# Editing a nanobody against a Vibrionaceae tetratricopeptide repeat protein

The target is a tetratricopeptide repeat protein from Vibrionaceae: MLRSKDIELLLVHAALQVQYQKPEHAISILDAVLEIEPQHKEAMQTLAVACLQSGRYTRAIEVCEHLLKSDLHPDSAGLWFCLSQARWKQNDVDGARQAHRRYLQSLNSESHE

The binder is a nanobody (VHH) that starts as: EVQLVESGGGVVQPGRSLRLSCAASGFTISDYFMHWVRQAPGKGLEWIGNIYYDGGTDYNPSLKSLVTISRDDSTNTLYLQMNSLRAEDTAIYYCARESLYFDLLSLRPKMSWGKGTLVTVSS

The predicted pose of the binder on its target:
């Protein structure tokens, strides 16, 4: 049974795998985290990015849509960006443009601060 | 390596048109979402519009009737056509490249910016 501190370390490791362009390694780590904590928001956010990088576009879309439905997160810009890119790869051009518009709207809200 | 060089700025009279260019090097512009953004004196950045991989465009609703973004893939150049210029269009105009790499710390793609070109609309 993993502790909260152990999960934090796994999330850092997964994020480094994404940063260094090793998304399949990140997915393996994140799958293990999500077996223990299925609603871990940060793990799902990292998973969406890892799935996008690895060409797992259907999964990336599902994760992004799930996260965007769950709560109005203050910083949803990254999810909209990932969703846009994944939808583009699935030839959902209209859905990709809609997601990109939402990404830009999220940035504009931040820039007015 | 990656460079964006805007040109075509200058002083123009109100009501006139102007076309800005952004010469890109170090990457292929059709592989990225490309943007035009401007900054009026003393103001924040204002997004003008973008162009997608397939050449489709989206615009800031307040500017949509006044601007057109296009791209010439053979010269790797992005364009901004501006019509019916007004004094409030005086700004530094930037082109920007939206990176494919997502920065998990900022939850943003990284942006690469040109140096900008100044447009002054004066009577």
């Amino acid at each position: 049974m993993l502790r909260s501190k152990d999960i934090e370390l796994l999330l850092v490791h997964a994020a480094l795998q994404v940063q260094y362009q090793k998304p399949e390694h990140a997915i393996s780590i994140l799958d293990a985290v999500l077996e223990i904590e299925p609603q871990h928001k940060e793990a799902m956010q990292t998973l969406a990015v890892a799935c996008l990088q690895s060409g797992r576009y259907t999964r990336a879309i599902e994760v992004c849509e799930h996260l965007l439905k769950s709560d109005l997160h203050p910083d949803s810009a990254g999810l909209w960006f990932c969703l846009s890119q994944a939808r583009w790869k699935q030839n959902d051009v209209d859905g990709a443009r809609q997601a990109h518009r939402r990404y830009l709207q999220s940035l504009n809200s931040e820039s007015h601060e | 390596e990656v460079q964006l060089v805007e040109s075509g700025g200058g002083v123009v009279q109100p009501g006139r048109s102007l076309r800005l260019s952004c010469a890109a090097s170090g990457f292929t512009i059709s592989d990225y979402f490309m943007h035009w953004v401007r900054q009026a004196p003393g103001k924040g950045l204002e997004w003008i519009g973008n162009i997608y991989y397939d050449g489709g465009t989206d615009y800031n609703p307040s500017l949509k009737s006044l601007v057109t973004i296009s791209r010439d893939d053979s010269t790797n150049t992005l364009y901004l056509q501006m019509n019916s210029l007004r004094a409030e269009d005086t700004a530094i105009y930037y082109c920007a490249r939206e990176s494919l790499y997502f920065d998990l710390l900022s939850l943003r793609p990284k942006m690469s910016w040109g140096k900008g070109t100044l447009v002054t609309v004066s009577s």

The site is mostly helical. The nanobody's third binding loop, CDR3, covers a largely nonpolar patch that includes target Val49, Gly78 and Phe81. CDR1 and CDR2 meet target Trp88 and His100, beside the positively charged Arg97 and Arg101.

Every structure and every effect on binding described here comes from computation, not experiment. Residues are numbered sequentially along each chain, without an antibody scheme.

## Leucine in place of Arg108

In the starting design, our first lead, CDR3's Arg108 forms salt bridges with target Asp75 and Glu110 and touches target Leu107. Per the model, binding with leucine here moves neither up nor down, so the lead stands.

Leucine rests against target Ala77 and Leu107. That packing may offset the lost salt bridges, or they may contribute little.

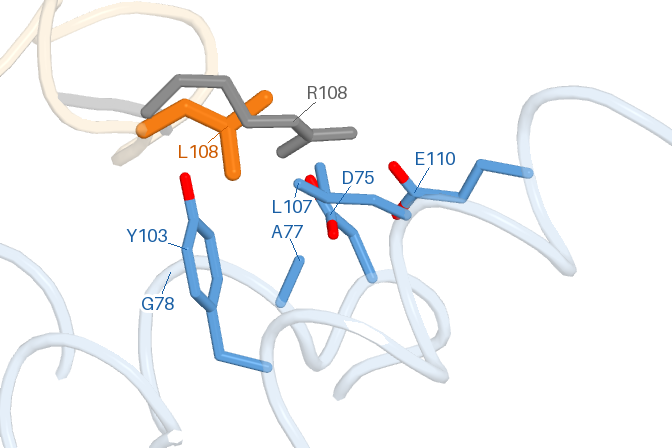
Leucine (orange) in place of Arg108 (gray), with target residues including Asp75, Ala77, Leu107 and Glu110 in blue. Dashes in these pictures mark polar contacts in a single prediction; a bond that most other predictions lack is treated as absent in the text.

## Leucine in place of Tyr101

Tyr101 in CDR3 lies against target Gln21. Under this substitution, predicted affinity does not move appreciably, and tyrosine stays.

Leucine only grazes Gln21, which suggests that the ring's contact is worth little.

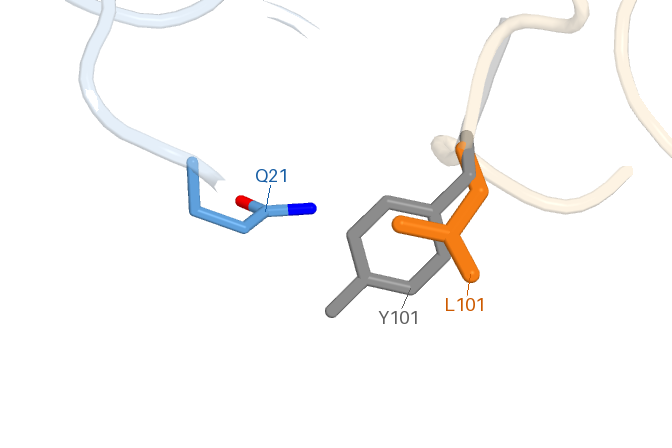
Leucine in place of Tyr101, with target Gln21.

## Tyrosine in place of Phe33

Phe33 in CDR1 touches target His100, and tyrosine adds a hydroxyl to its ring. This variant is predicted to be on a par with the current lead and is set aside.

Tyrosine keeps that contact, reaches target Phe81, Gln85 and Trp88, and hydrogen-bonds to target Ser84. The cost of stripping water from the hydroxyl may cancel these gains.

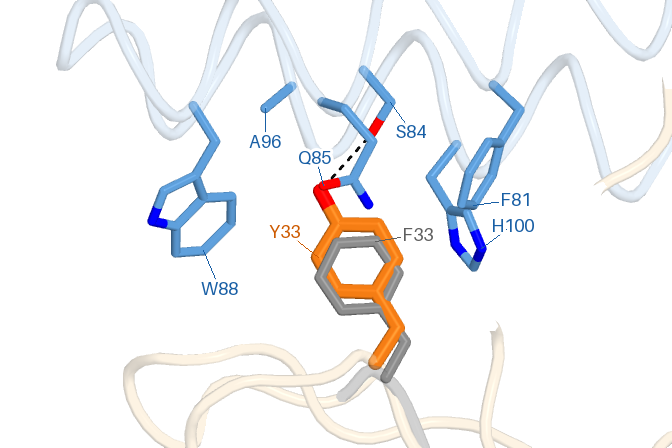
Tyrosine in place of Phe33, with target Phe81, Ser84, Gln85, Trp88 and His100.

## Tyrosine in place of Asp54

Asp54 in CDR2 sits against target Trp88 and pairs with target Arg97. Modelled binding with tyrosine falls far below the current lead's.

The variant cannot be placed reliably on the target, so its contacts are unknown. A bulky, neutral ring may fit poorly where a small acid sat.

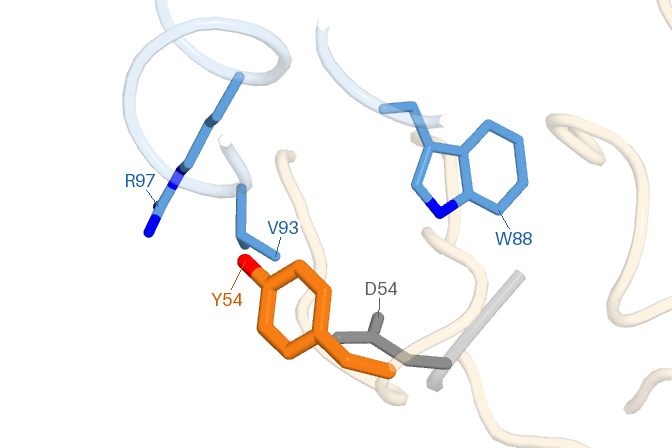
Tyrosine in place of Asp54, with target Trp88, Val93 and Arg97.

## Tyrosine in place of Leu107

The binder's Leu107, in CDR3, touches target Asp75 and shares a backbone hydrogen bond with target Gly78. With tyrosine, predicted affinity moves upward, and this variant becomes the current lead.

Tyr107 nestles among target Gln45, Val49, Gly78 and Leu79 and hydrogen-bonds to the backbone of Gln45. The longer side chain probably fills space that leucine leaves empty, with its hydroxyl as an anchor.

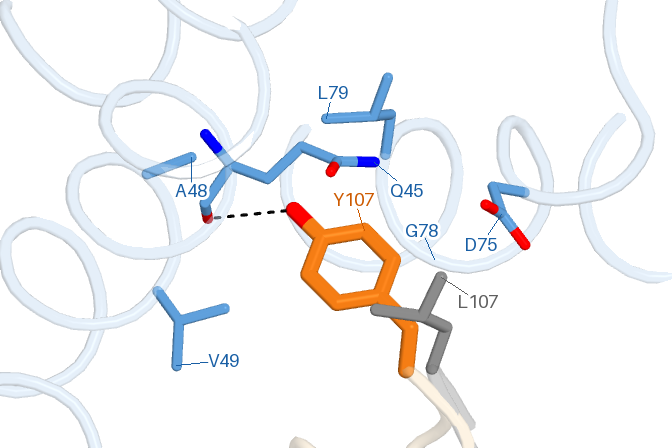
Tyrosine in place of Leu107, with target Gln45, Val49, Asp75, Gly78 and Leu79.

## Serine in place of Asp58

Asp58 in CDR2 now forms salt bridges with both target Arg97 and Arg101. The serine variant shows a predicted loss of affinity and is dropped.

Serine finds no lasting partner, and binder Thr57 loses its backbone hydrogen bond to Arg97. Binder Asp54 picks up a salt bridge to that arginine, but apparently cannot replace an acid that serves both positive charges.

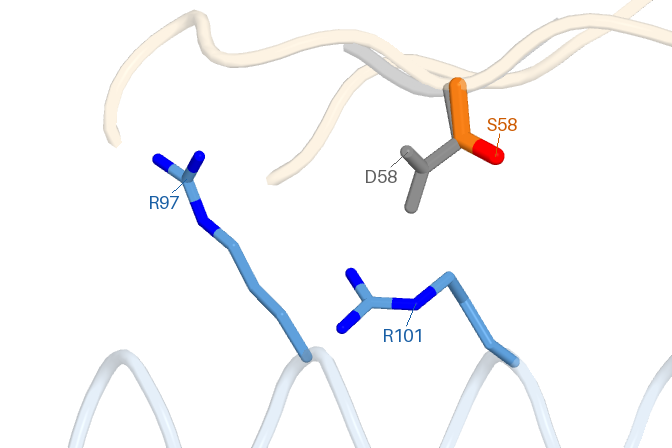
Serine in place of Asp58, with target Arg97 and Arg101.

## Aspartate in place of Phe102

Phe102 in CDR3 lies on target Val49, Gly78, Phe81 and Cys82. Per the model, binding with aspartate moves downward relative to the current lead.

Aspartate makes no consistent contact, and binder Tyr107 loses its hydrogen bond to target Gln45, though it gains one to target Thr46. A short, charged side chain is probably a poor match for this greasy patch.

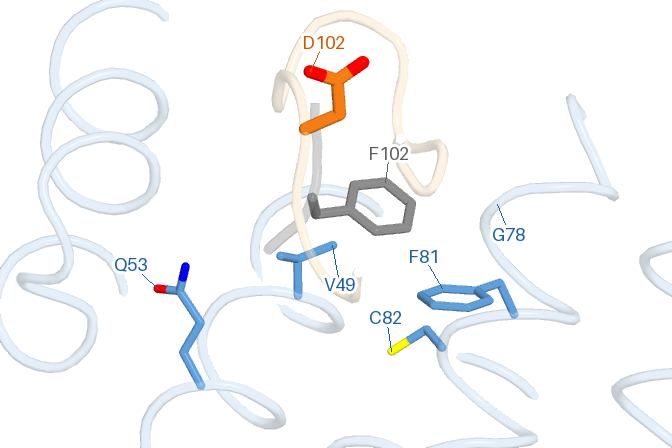
Aspartate in place of Phe102, with target Val49, Gly78, Phe81 and Cys82.

## Isoleucine in place of Leu100

Leu100 in CDR3 just brushes target Gln85. Under this substitution, computed affinity rises, and Ile100 joins Tyr107 in the current lead.

Isoleucine settles against Gln85, as does binder Tyr53, while binder Tyr101 reaches target Gln53. Isoleucine is the same size as leucine but branches nearer the backbone, so the benefit likely comes from shape.

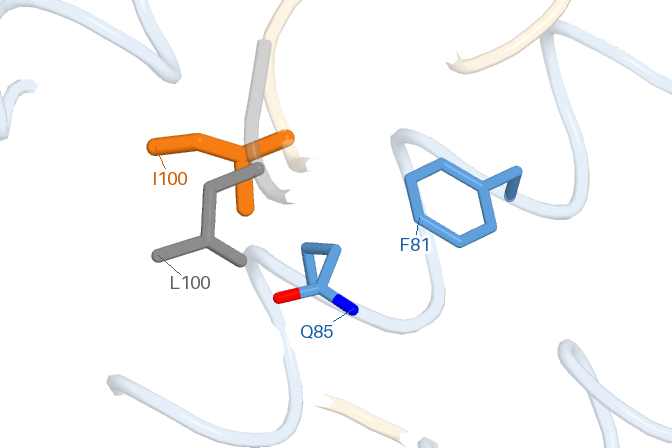
Isoleucine in place of Leu100, with target Phe81 and Gln85.

## Tryptophan in place of Tyr52

Tyr52 in CDR2 contacts target Trp88, Arg97 and His100, hydrogen-bonding to the last. The tryptophan variant comes out about level in predicted affinity, so tyrosine remains.

The larger ring keeps all three neighbours and adds target Ala96. However, the hydrogen bond disappears and binder Asp58 lets go of target Arg101, so gains and losses plausibly balance.

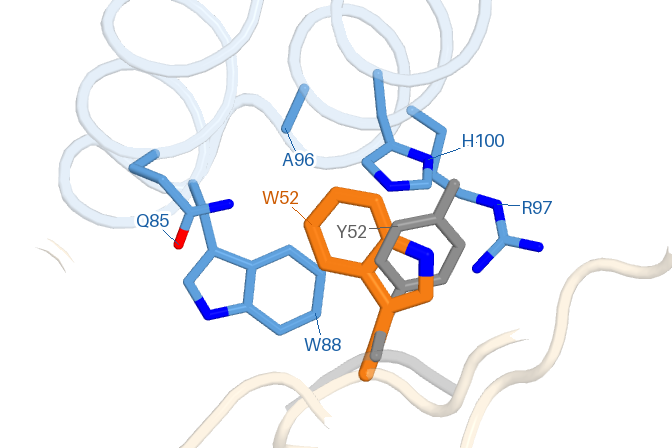
Tryptophan in place of Tyr52, with target Trp88, Ala96, Arg97 and His100.

## Isoleucine in place of Glu98

Glu98 in CDR3 touches target Phe81 and His100 and hydrogen-bonds to the histidine. Modelled binding with isoleucine stays about where it was, and the current lead is unchanged.

Isoleucine lies against target Phe81 and Tyr103, while His100 loses its hydrogen bonds with binder positions 98 and 52. Nonpolar packing seems a fair trade for them.

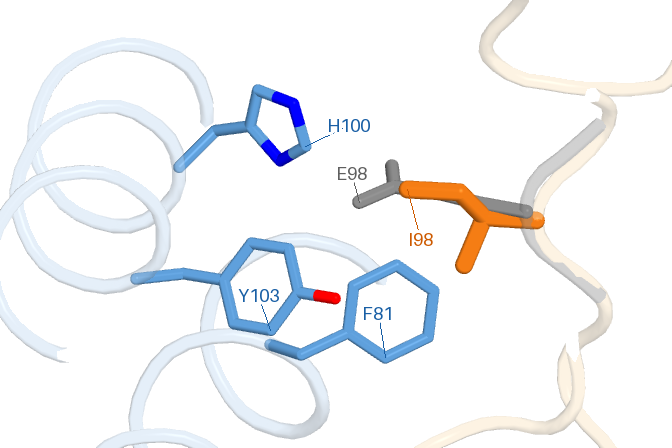
Isoleucine in place of Glu98, with target Phe81, His100 and Tyr103.

## Arginine in place of Tyr52

This substitution returns to the CDR2 ring that meets target Trp88, Arg97 and His100. With arginine, predicted affinity moves sharply downward.

Arginine still touches Trp88 and Arg97 but loses His100, and it brings its positive charge close to that of Arg97. Since tryptophan is tolerated, repulsion and the missing aromatic ring are likelier causes than size.

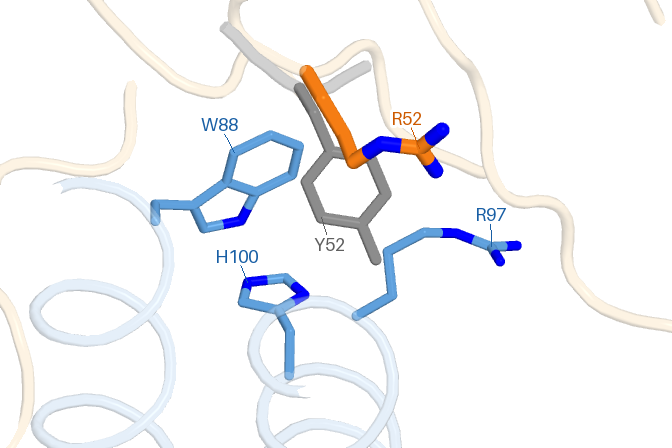
Arginine in place of Tyr52, with target Trp88, Arg97 and His100.

## Leucine in place of Tyr107

Binder Tyr107 contacts target Gln45, Val49, Gly78 and Leu79, and this variant restores the original leucine while keeping Ile100. The result is a large predicted loss of affinity.

Leucine only skims target Asp75 and Gly78, and binder Leu104 loses touch with target Val49. The current lead appears to depend on the tyrosine even with Ile100 present.

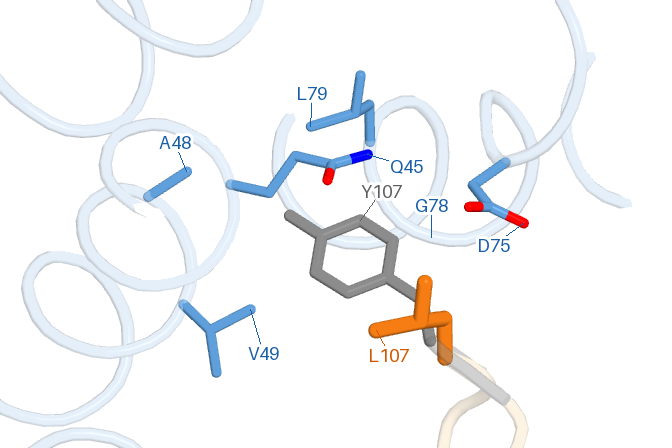
Leucine in place of Tyr107, with target Gln45, Val49, Asp75, Gly78 and Leu79.

## Tyrosine in place of Arg108

In the current lead, Arg108 touches target Ala77 and pairs with target Glu110. Per the model, binding with tyrosine moves downward.

Tyrosine contacts target Ala77 and Leu107 and trades the salt bridge for a hydrogen bond to Glu110. Leucine removed the charge harmlessly in the starting design, so the ring's bulk may be responsible, though the contacts do not settle it.

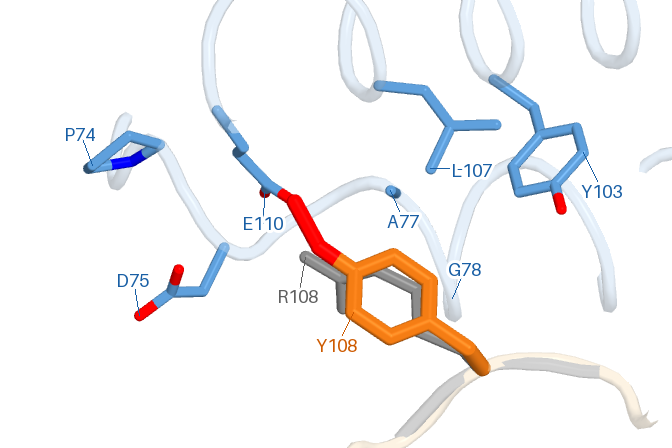
Tyrosine in place of Arg108, with target Ala77, Leu107 and Glu110.

## Leucine in place of Pro109

Pro109 in CDR3 rests on target Phe81 and Tyr103. Under this substitution, predicted affinity declines, so proline stays.

Leucine keeps both contacts, but binder Phe33, Tyr53 and Ile100 all lose their packing against target Gln85. Proline's rigidity may hold the loop in a shape that seats other residues.

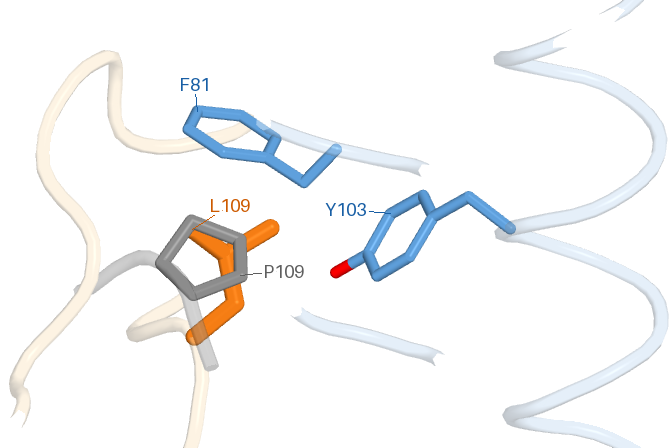
Leucine in place of Pro109, with target Phe81 and Tyr103.

## Valine in place of Tyr107

Binder Tyr107 spans target Val49, Gly78 and Leu79 and bonds to the backbone of target Gln45. The valine variant shows a steep predicted loss against the current lead.

Of those partners, valine keeps only Val49. Like leucine, it is hydrophobic but has no hydroxyl, and it seems too short to fill the space.

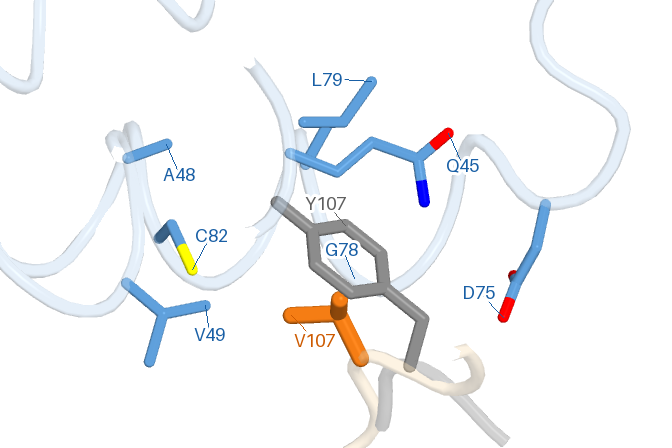
Valine in place of Tyr107, with target Gln45, Val49, Gly78 and Leu79.

## Glutamine in place of His35

His35 in CDR1 makes only glancing contact with target His100 and Leu104. Modelled binding with glutamine moves upward, making this variant the current lead.

Glutamine's own contacts are just as faint. Elsewhere, binder Phe33 gains target Trp88, binder Asn50 gains target His100, and the backbone of binder Ile100 hydrogen-bonds to target Gln53, although binder Tyr53 loses its packing against target Gln85. The benefit is probably indirect, arising as other residues settle.

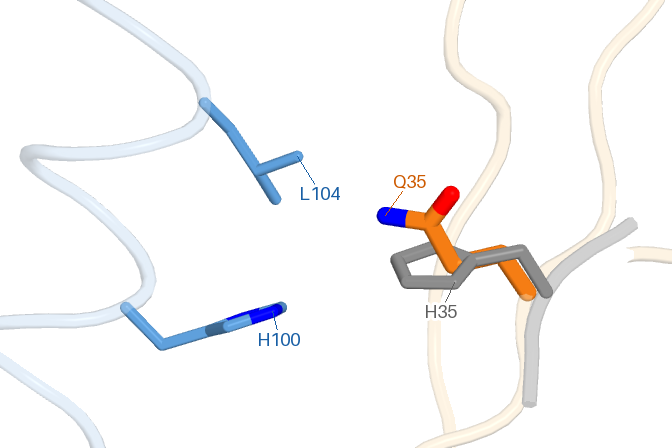
Glutamine in place of His35, with target His100 and Leu104.

## The final design

The best design overall carries Gln35, Ile100 and Tyr107: EVQLVESGGGVVQPGRSLRLSCAASGFTISDYFMQWVRQAPGKGLEWIGNIYYDGGTDYNPSLKSLVTISRDDSTNTLYLQMNSLRAEDTAIYYCARESIYFDLLSYRPKMSWGKGTLVTVSS

It is predicted to bind far better than the starting nanobody, and its interface is modelled with confidence.

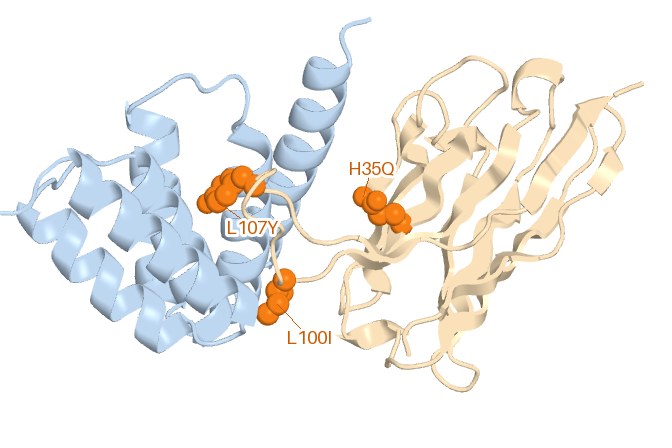
The final complex, with the target pale blue, the binder pale orange, and the substituted Gln35, Ile100 and Tyr107 side chains as orange spheres.

## What this target wants from a binder

Around target Val49 and Gly78, the predictions favor aromatic side chains: phenylalanine at binder position 102 and, above all, tyrosine at 107, which also reaches the target's backbone. Isoleucine at 100, proline at 109 and glutamine at 35 appear to help seat the binder.

Around target Trp88, Arg97, His100 and Arg101, they favor an aromatic ring at binder position 52 and aspartates at 54 and 58. Binder positions 33, 98 and 101 each tolerate the one alternative tried, and 108 accepts leucine.

The predictions argue against a positive charge at binder position 52, a charged aspartate at 102, smaller aliphatic residues at 107, tyrosine at 54 or 108, and giving up the acid at 58 or the proline at 109.